The target was a type II toxin-antitoxin system death-on-curing family toxin from Methylobacterium, possibly a single domain of it. Its site consisted of helices and adjoining loops, with a hydrophobic patch bordered by charged, mostly acidic, side chains.

Target sequence: MPTLPADPPIWITADEIEAINQEILSGTSEPFHVLNRGSLESAAARPLNAWAYEGEDDRIVLAVRLLEGIGQNHCFQQGNKRTAFFAALEFIERNGGEYAVNDGEDLGRLCEAVILRQAAPMELVALLRRRVRF

Starting sequence of the 71-residue minibinder: SEAARREAERVFRDELAELKKLDAGSTQVGYYALLIDQQIAAGNYDLGIIRRFARFVARRVRKRLARARRR

Structure prediction before any mutation:
């Protein structure tokens, strides 16, 4: 096993991501259903794997990896983009990130564009680095 | 219908105003605004979605603010 950094992120679990999706859809007409548990587990593991095996320690980069995993793996029948957005923000917040100034429309549009592979993930990383302080 | 759209826009405006009282600069509130604007523009006037998603966002904003105070 490679030597792990001394200050690991506080990870978000597949169960927590599922709870976010269920919460988002609660009281709506949109069906709650996990389409593939393995895909959800894989998405949840992306930040940990990048940290452990790629040496990635930037919490913003890790959050974007999580966003991509949830949004692109088609983990849920409905709400994948919404869930990806709020899960990534939860990861940032639980790891000490604070938002200095909010332009949520531009951030939301870019998050969706990255999920749809219409923008580079590094564009989202750059935007978040400007708006989040640790 | 036009009447349904007007009601949805009114409810959205009211919910957004309440969210902004919690945290006007919130990233989460901005995303709420984007998504509901998109739904109304697409002809989806479901008031339940507008209200329920606002409640979810409010819970997330309150959680974030509570976490920030403990730091």
């Amino acid at each position: 096993m490679p030597t792990l950094p001394a200050d690991p992120p506080i990870w978000i679990t597949a169960d927590e991501i599922e709870a976010i999706n269920q919460e988002i859809l609660s009281g709506t007409s949109e069906p709650f259903h996990v389409l593939n548990r393995g895909s959800l587990e894989s998405a949840a593991a992306r930040p940990l794997n990048a940290w452990a095996y790629e040496g990635e320690d930037d919490r913003i980069v890790l959050a974007v990896r999580l966003l991509e995993g949830i949004g692109q793996n088609h983990c849920f029948q409905q709400g994948n983009k919404r869930t990806a957005f709020f899960a990534a923000l939860e990861f940032i917040e639980r790891n000490g990130g604070e938002y200095a100034v909010n332009d949520g429309e531009d951030l939301g549009r870019l998050c969706e564009a990255v999920i749809l592979r219409q923008a580079a993930p590094m564009e989202l990383v750059a935007l978040l680095r400007r708006r989040v302080r640790f | 219908s036009e009447a349904a759209r007007r009601e949805a826009e009114r409810v959205f405006r009211d919910e957004l105003a309440e969210l902004k009282k919690l945290d006007a600069g919130s990233t989460q509130v901005g995303y709420y605004a984007l998504l509901i604007d998109q739904q109304i523009a697409a002809g989806n006037y479901d008031l339940g979605i507008i209200r329920r998603f606002a409640r979810f966002v409010a819970r997330r904003v309150r959680k974030r603010l509570a976490r920030a105070r403990r730091r």

The binder's second and third helices lay across the target's Ile24, Phe85, Phe86, Leu89 and Leu107. All structures and outcomes were computed, with variants ranked by their predicted interfaces and not by an assay. Each trial made one replacement in the parent sequence, the highest-ranked design at that point.

For the Gly25 to Ala variant, the predicted verdict was an impaired binder, and glycine was retained. This loop residue had only grazed the target's Val101 and Asn102, whereas alanine rested against Val101, and binder Tyr31 gained packing with target Glu112. The added contacts did not explain the loss; the loop may need a backbone conformation that glycine adopts more easily.

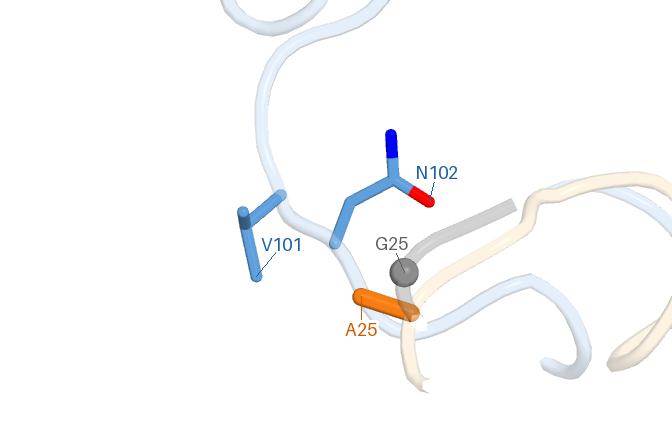
Gly25 to Ala, with the old residue in gray, the new one in orange and target Val101 and Asn102 in blue. Here and below, any dashes link polar atoms that lie close in one sampled model; the text counts only contacts that most of the models share.

Upon replacement of Arg64 with Ser, the complex was predicted to form more readily. The third-helix arginine had lain against target Glu93 and Tyr99. Serine instead hydrogen-bonded to Glu93, which lost its bond to binder Gln28. A short hydroxyl side chain may engage this carboxylate at less cost than ordering a long, flexible one. Ser64 entered the parent sequence.

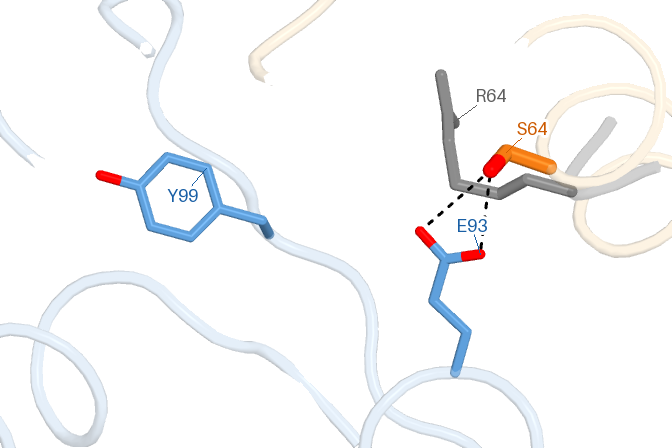
Arg64 to Ser, with target Glu93 and Tyr99.

With Tyr31 to Glu introduced, the predicted affinity fell sharply, and the variant was dropped. From the second helix, tyrosine had contacted target Phe85, Phe86 and Gly108 and hydrogen-bonded to Glu112. The variant could not be placed reliably, plausibly because it traded aromatic packing for a negative charge near Glu112.

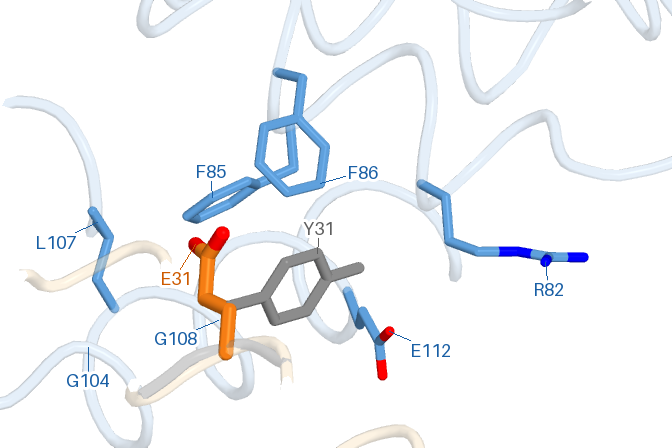
Tyr31 to Glu, laid onto the parent's pose, with target Phe85, Phe86, Gly108 and Glu112.

Taken on its own, Gly30 to Tyr appeared to disfavor binding strongly in the model and was not kept. The second-helix glycine had lightly touched target Gly104 and Glu105, and the variant had no dependable binding arrangement. The chains probably approached too closely here to admit a ring.

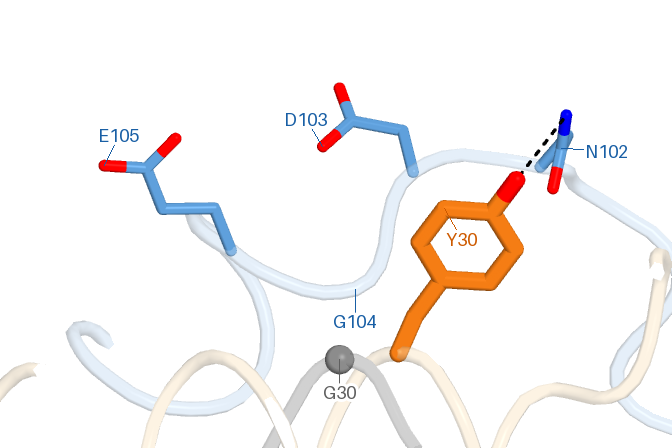
Gly30 to Tyr, with target Asn102 through Glu105.

For Phe56 to Met, the predicted outcome was a large loss of affinity, so phenylalanine stayed. Both side chains reached from the third helix to target Glu23, Ile24 and Phe86. The variant even added a hydrogen bond from the binder's Ala24 backbone to target Asn102 and a salt bridge from binder Arg60 to Glu23. The contacts left the loss unexplained, although a rigid ring may fill this patch better than a flexible thioether.

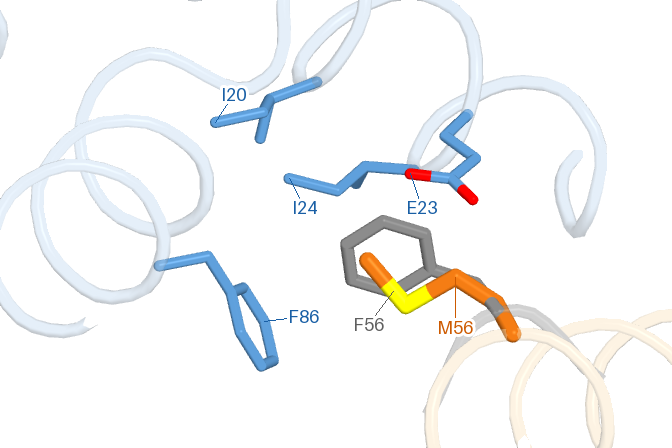
Phe56 to Met, with target Ile20, Glu23, Ile24 and Phe86.

Predicted affinity after Gly48 to Ser was improved. Glycine, early in the third helix, had made no steady target contact, whereas serine hydrogen-bonded to the backbone of target Ser29. Binder Arg52 also gained packing with target Thr28, as did binder Arg71 with target Glu98. The hydroxyl may have fastened this end of the helix to the target loop. Ser48 was carried forward.

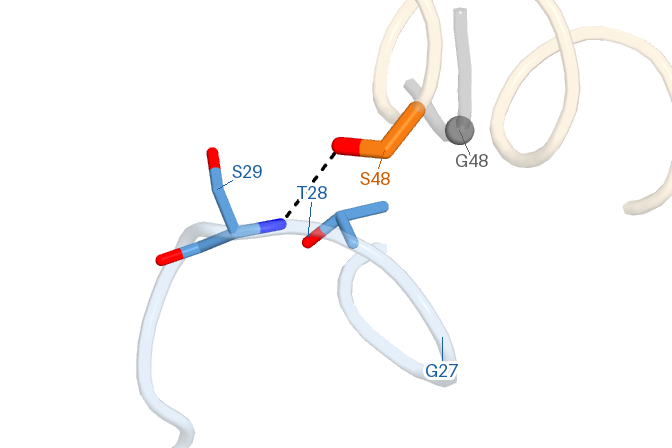
Gly48 to Ser, with target Gly27, Thr28 and Ser29.

The Arg60 to Gln variant was predicted to be a roughly equivalent binder and was not adopted. Glutamine preserved this third-helix position's contact with target Phe86 but gave up salt bridges to Glu90 and Glu93, while binder Arg71 left target Glu98. Those charge pairs apparently contributed little net benefit.

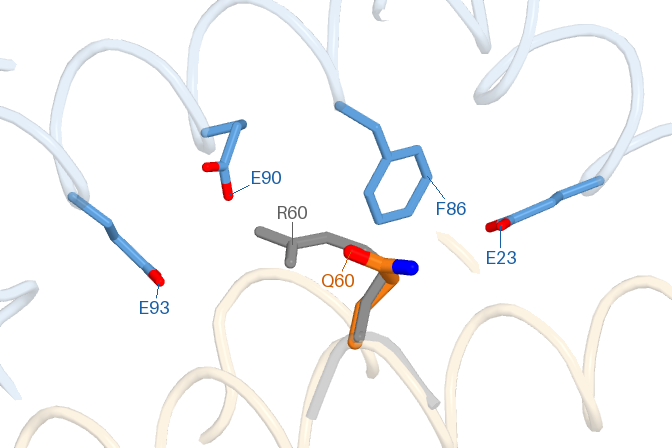
Arg60 to Gln, with target Glu23, Phe86, Glu90 and Glu93.

Upon replacement of Asp46 with Gln, the complex was predicted to form far less readily, and aspartate remained. Its hydrogen bond to target Ser29 gave way to a glancing contact. Binder Arg52 lost its bond to the target's Ser26 backbone and its packing with Thr28, although binder Ser48 gained a bond to the target's Gly27 backbone. The shorter aspartate, in the loop before the third helix, probably held this polar network in register.

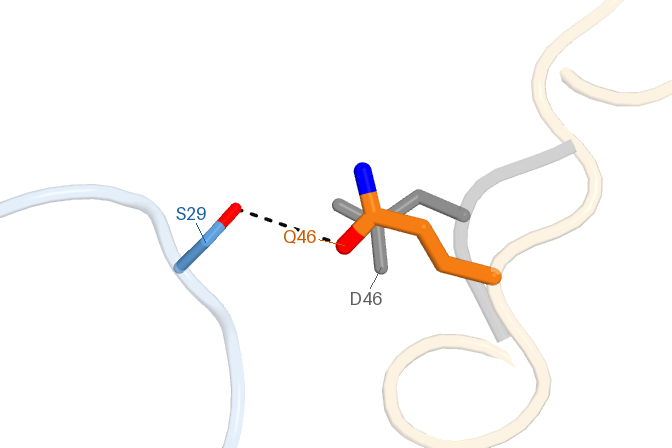
Asp46 to Gln, with target Ser29.

With Val57 to Met introduced, the computed affinity fell steeply, so valine was kept. In the third helix it had only brushed target Phe86, yet the variant yielded no reliable complex. The longer side chain may have crowded the interface or disturbed the binder's own helix packing.

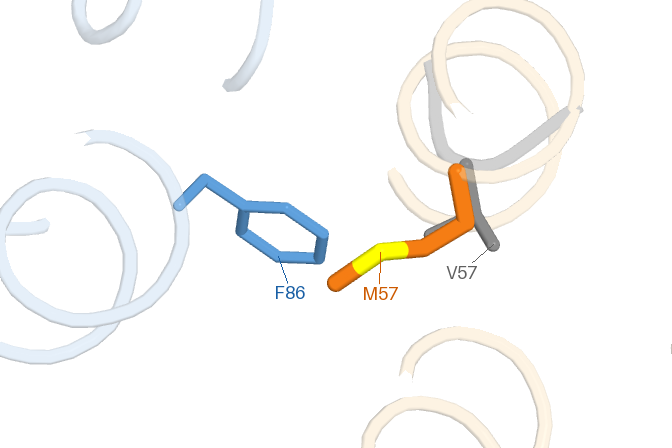
Val57 to Met, laid onto the parent's pose, with target Phe86.

By itself, Phe56 to Val appeared to disfavor predicted binding greatly and was set aside. Valine still touched target Glu23 but no longer reached Ile24 or Phe86. Binder Asp46 and Arg52 lost contacts with target Ser29 and Thr28, respectively, and binder Asp37 approached the like-charged target Glu105. New salt bridges from binder Arg59 and Arg60 to Glu23 did not compensate. Together with the methionine result, this suggested a need for the ring's size and shape beyond simple hydrophobicity.

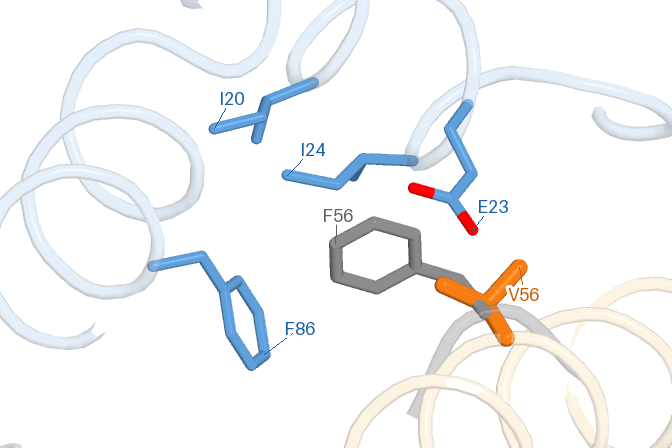
Phe56 to Val, with target Ile20, Glu23, Ile24 and Phe86.

For Phe53 to Trp, the prediction was a large loss of affinity, leaving the parent sequence unchanged. The third-helix phenylalanine had nestled against target Ile24, Arg82 and Phe86. Tryptophan kept Arg82, reached Thr28 and hydrogen-bonded to the Ile24 backbone, but lost the packing with Ile24 and Phe86. Among other shifts, binder Asp46 lost its bond to target Ser29, and binder Asp37 neared target Glu105. The larger ring seemingly fitted the hydrophobic patch poorly.

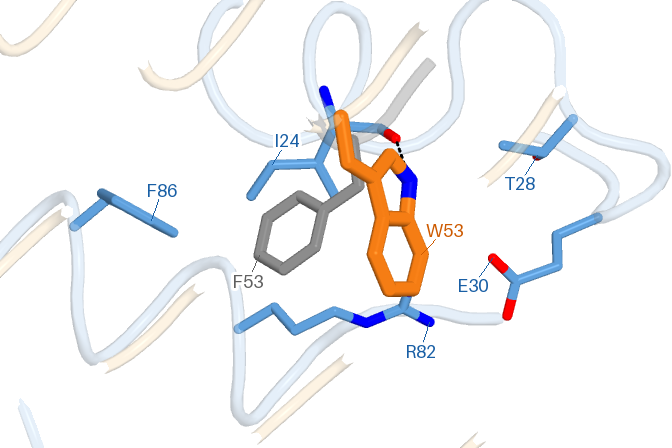
Phe53 to Trp, with target Ile24, Thr28, Arg82 and Phe86.

Predicted affinity after Thr27 to Tyr was essentially unchanged, and tyrosine was not taken forward. At the start of the second helix, threonine had contacted target Leu107. Tyrosine added Phe85, Leu89, Tyr99 and a hydrogen bond to Glu93. Why these extra contacts brought no advantage was unclear.

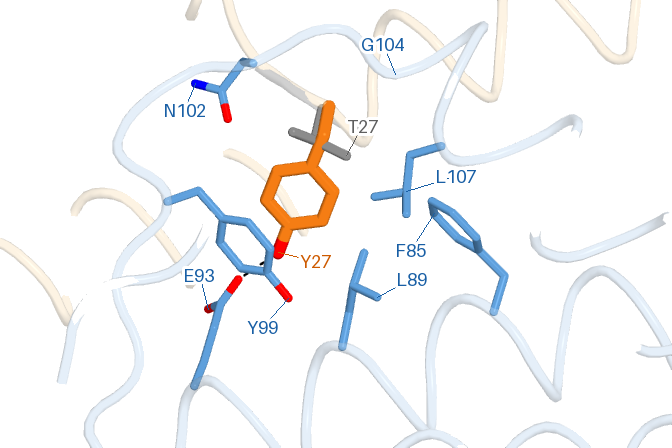
Thr27 to Tyr, with target Phe85, Leu89, Glu93, Tyr99 and Leu107.

For the Ser26 to Tyr variant, the computed verdict was a severely impaired binder, so serine was retained. Either residue in this loop made only marginal contact with target Asn102. The interface offered no explanation, though serine may have helped shape the turn into the second helix.

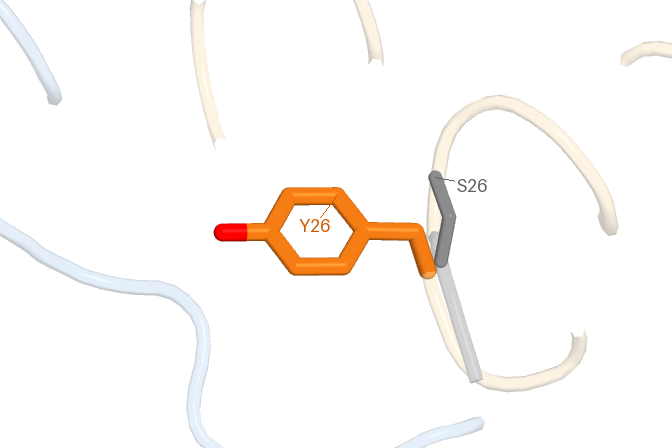
Ser26 to Tyr, with no target residue near enough to be drawn.

Upon replacement of Ala33 with Gly, the complex was expected to form about as readily, and the parent sequence stood. The second-helix alanine's faint contact with target Glu105 disappeared, as did the hydrogen bond between binder Tyr31 and target Glu112. Neither seemed essential.

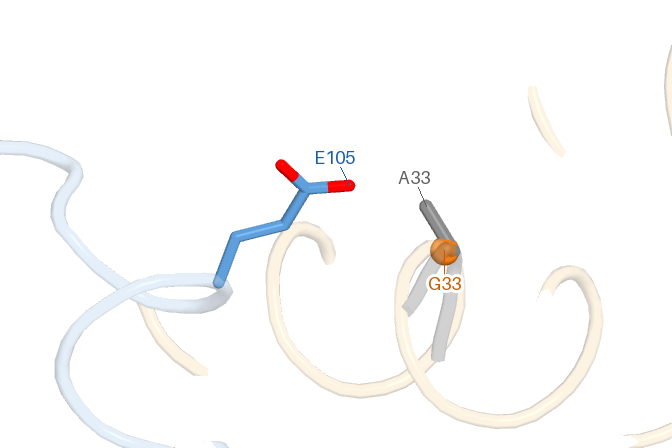
Ala33 to Gly, with target Glu105.

With Tyr31 to Arg introduced, the modelled affinity fell greatly, and tyrosine was kept. Its ring had lain against target Arg82, Phe85, Phe86 and Gly108, with its hydroxyl bonded to Glu112, whereas the variant could not be positioned with confidence. Repulsion by Arg82 was possible, but the poor result with either charge pointed to lost aromatic packing.

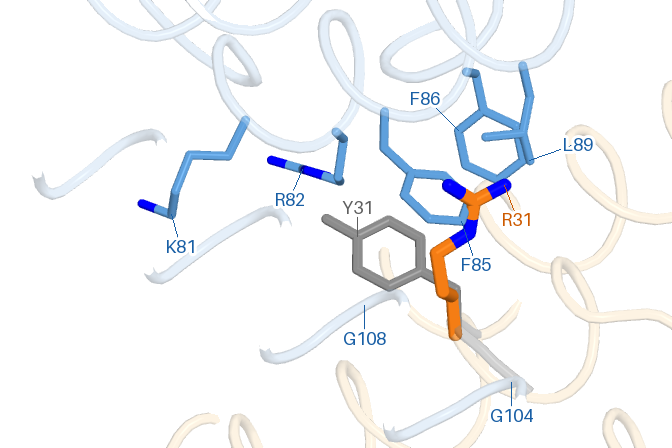
Tyr31 to Arg, laid onto the parent's pose, with target Arg82, Phe85, Phe86 and Gly108.

Taken alone, Thr27 to Pro appeared to favor binding in the prediction. Proline preserved the contact with target Leu107 and added Tyr99, while binder Arg71 left target Glu98. Because tyrosine had also reached Tyr99 without benefit, the gain may have come from proline stiffening the start of the helix, where no backbone amide hydrogen is needed for helical bonding. Pro27 joined the parent sequence.

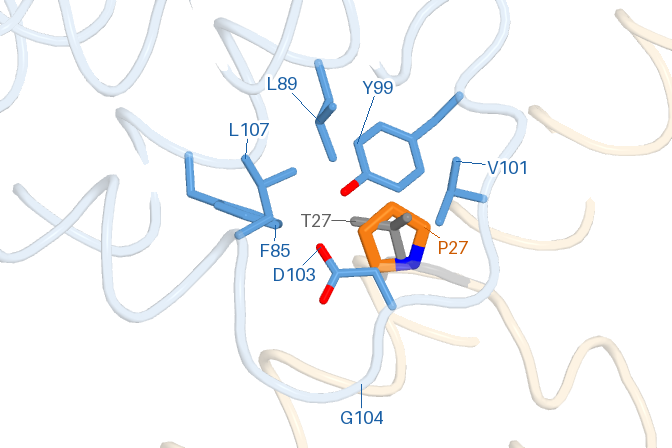
Thr27 to Pro, with target Phe85, Leu89, Tyr99 and Leu107.

The best design overall combined Thr27 to Pro, Gly48 to Ser and Arg64 to Ser. It ranked far above the start, and its interface was predicted with confidence.

Final sequence: SEAARREAERVFRDELAELKKLDAGSPQVGYYALLIDQQIAAGNYDLSIIRRFARFVARRVRKSLARARRR

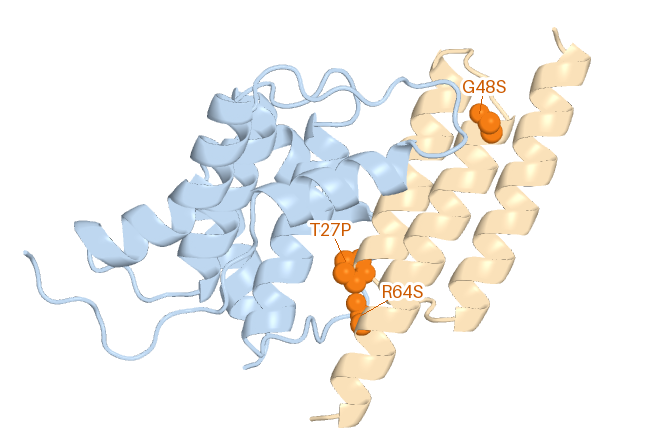
The final complex, with the target in pale blue, the binder in pale orange and side chains that differ from the start as orange spheres.

The predictions favored a binder that gathered Tyr31, Phe53 and Phe56 around the target's Phe86 and its neighbors Ile24, Arg82 and Phe85. At the margins they favored short polar side chains, with binder Asp46 and Ser48 bonding to target Ser29 and binder Ser64 to target Glu93, along with binder Pro27 against target Tyr99 and Leu107. They disfavored charge at binder position 31, a larger ring at 53, nonaromatic substitutes at 56, the longer glutamine at 46, and added bulk at Gly25, Ser26, Gly30 or Val57. Close fit of the aromatic core appeared to matter more than additional salt bridges to the target's acidic rim.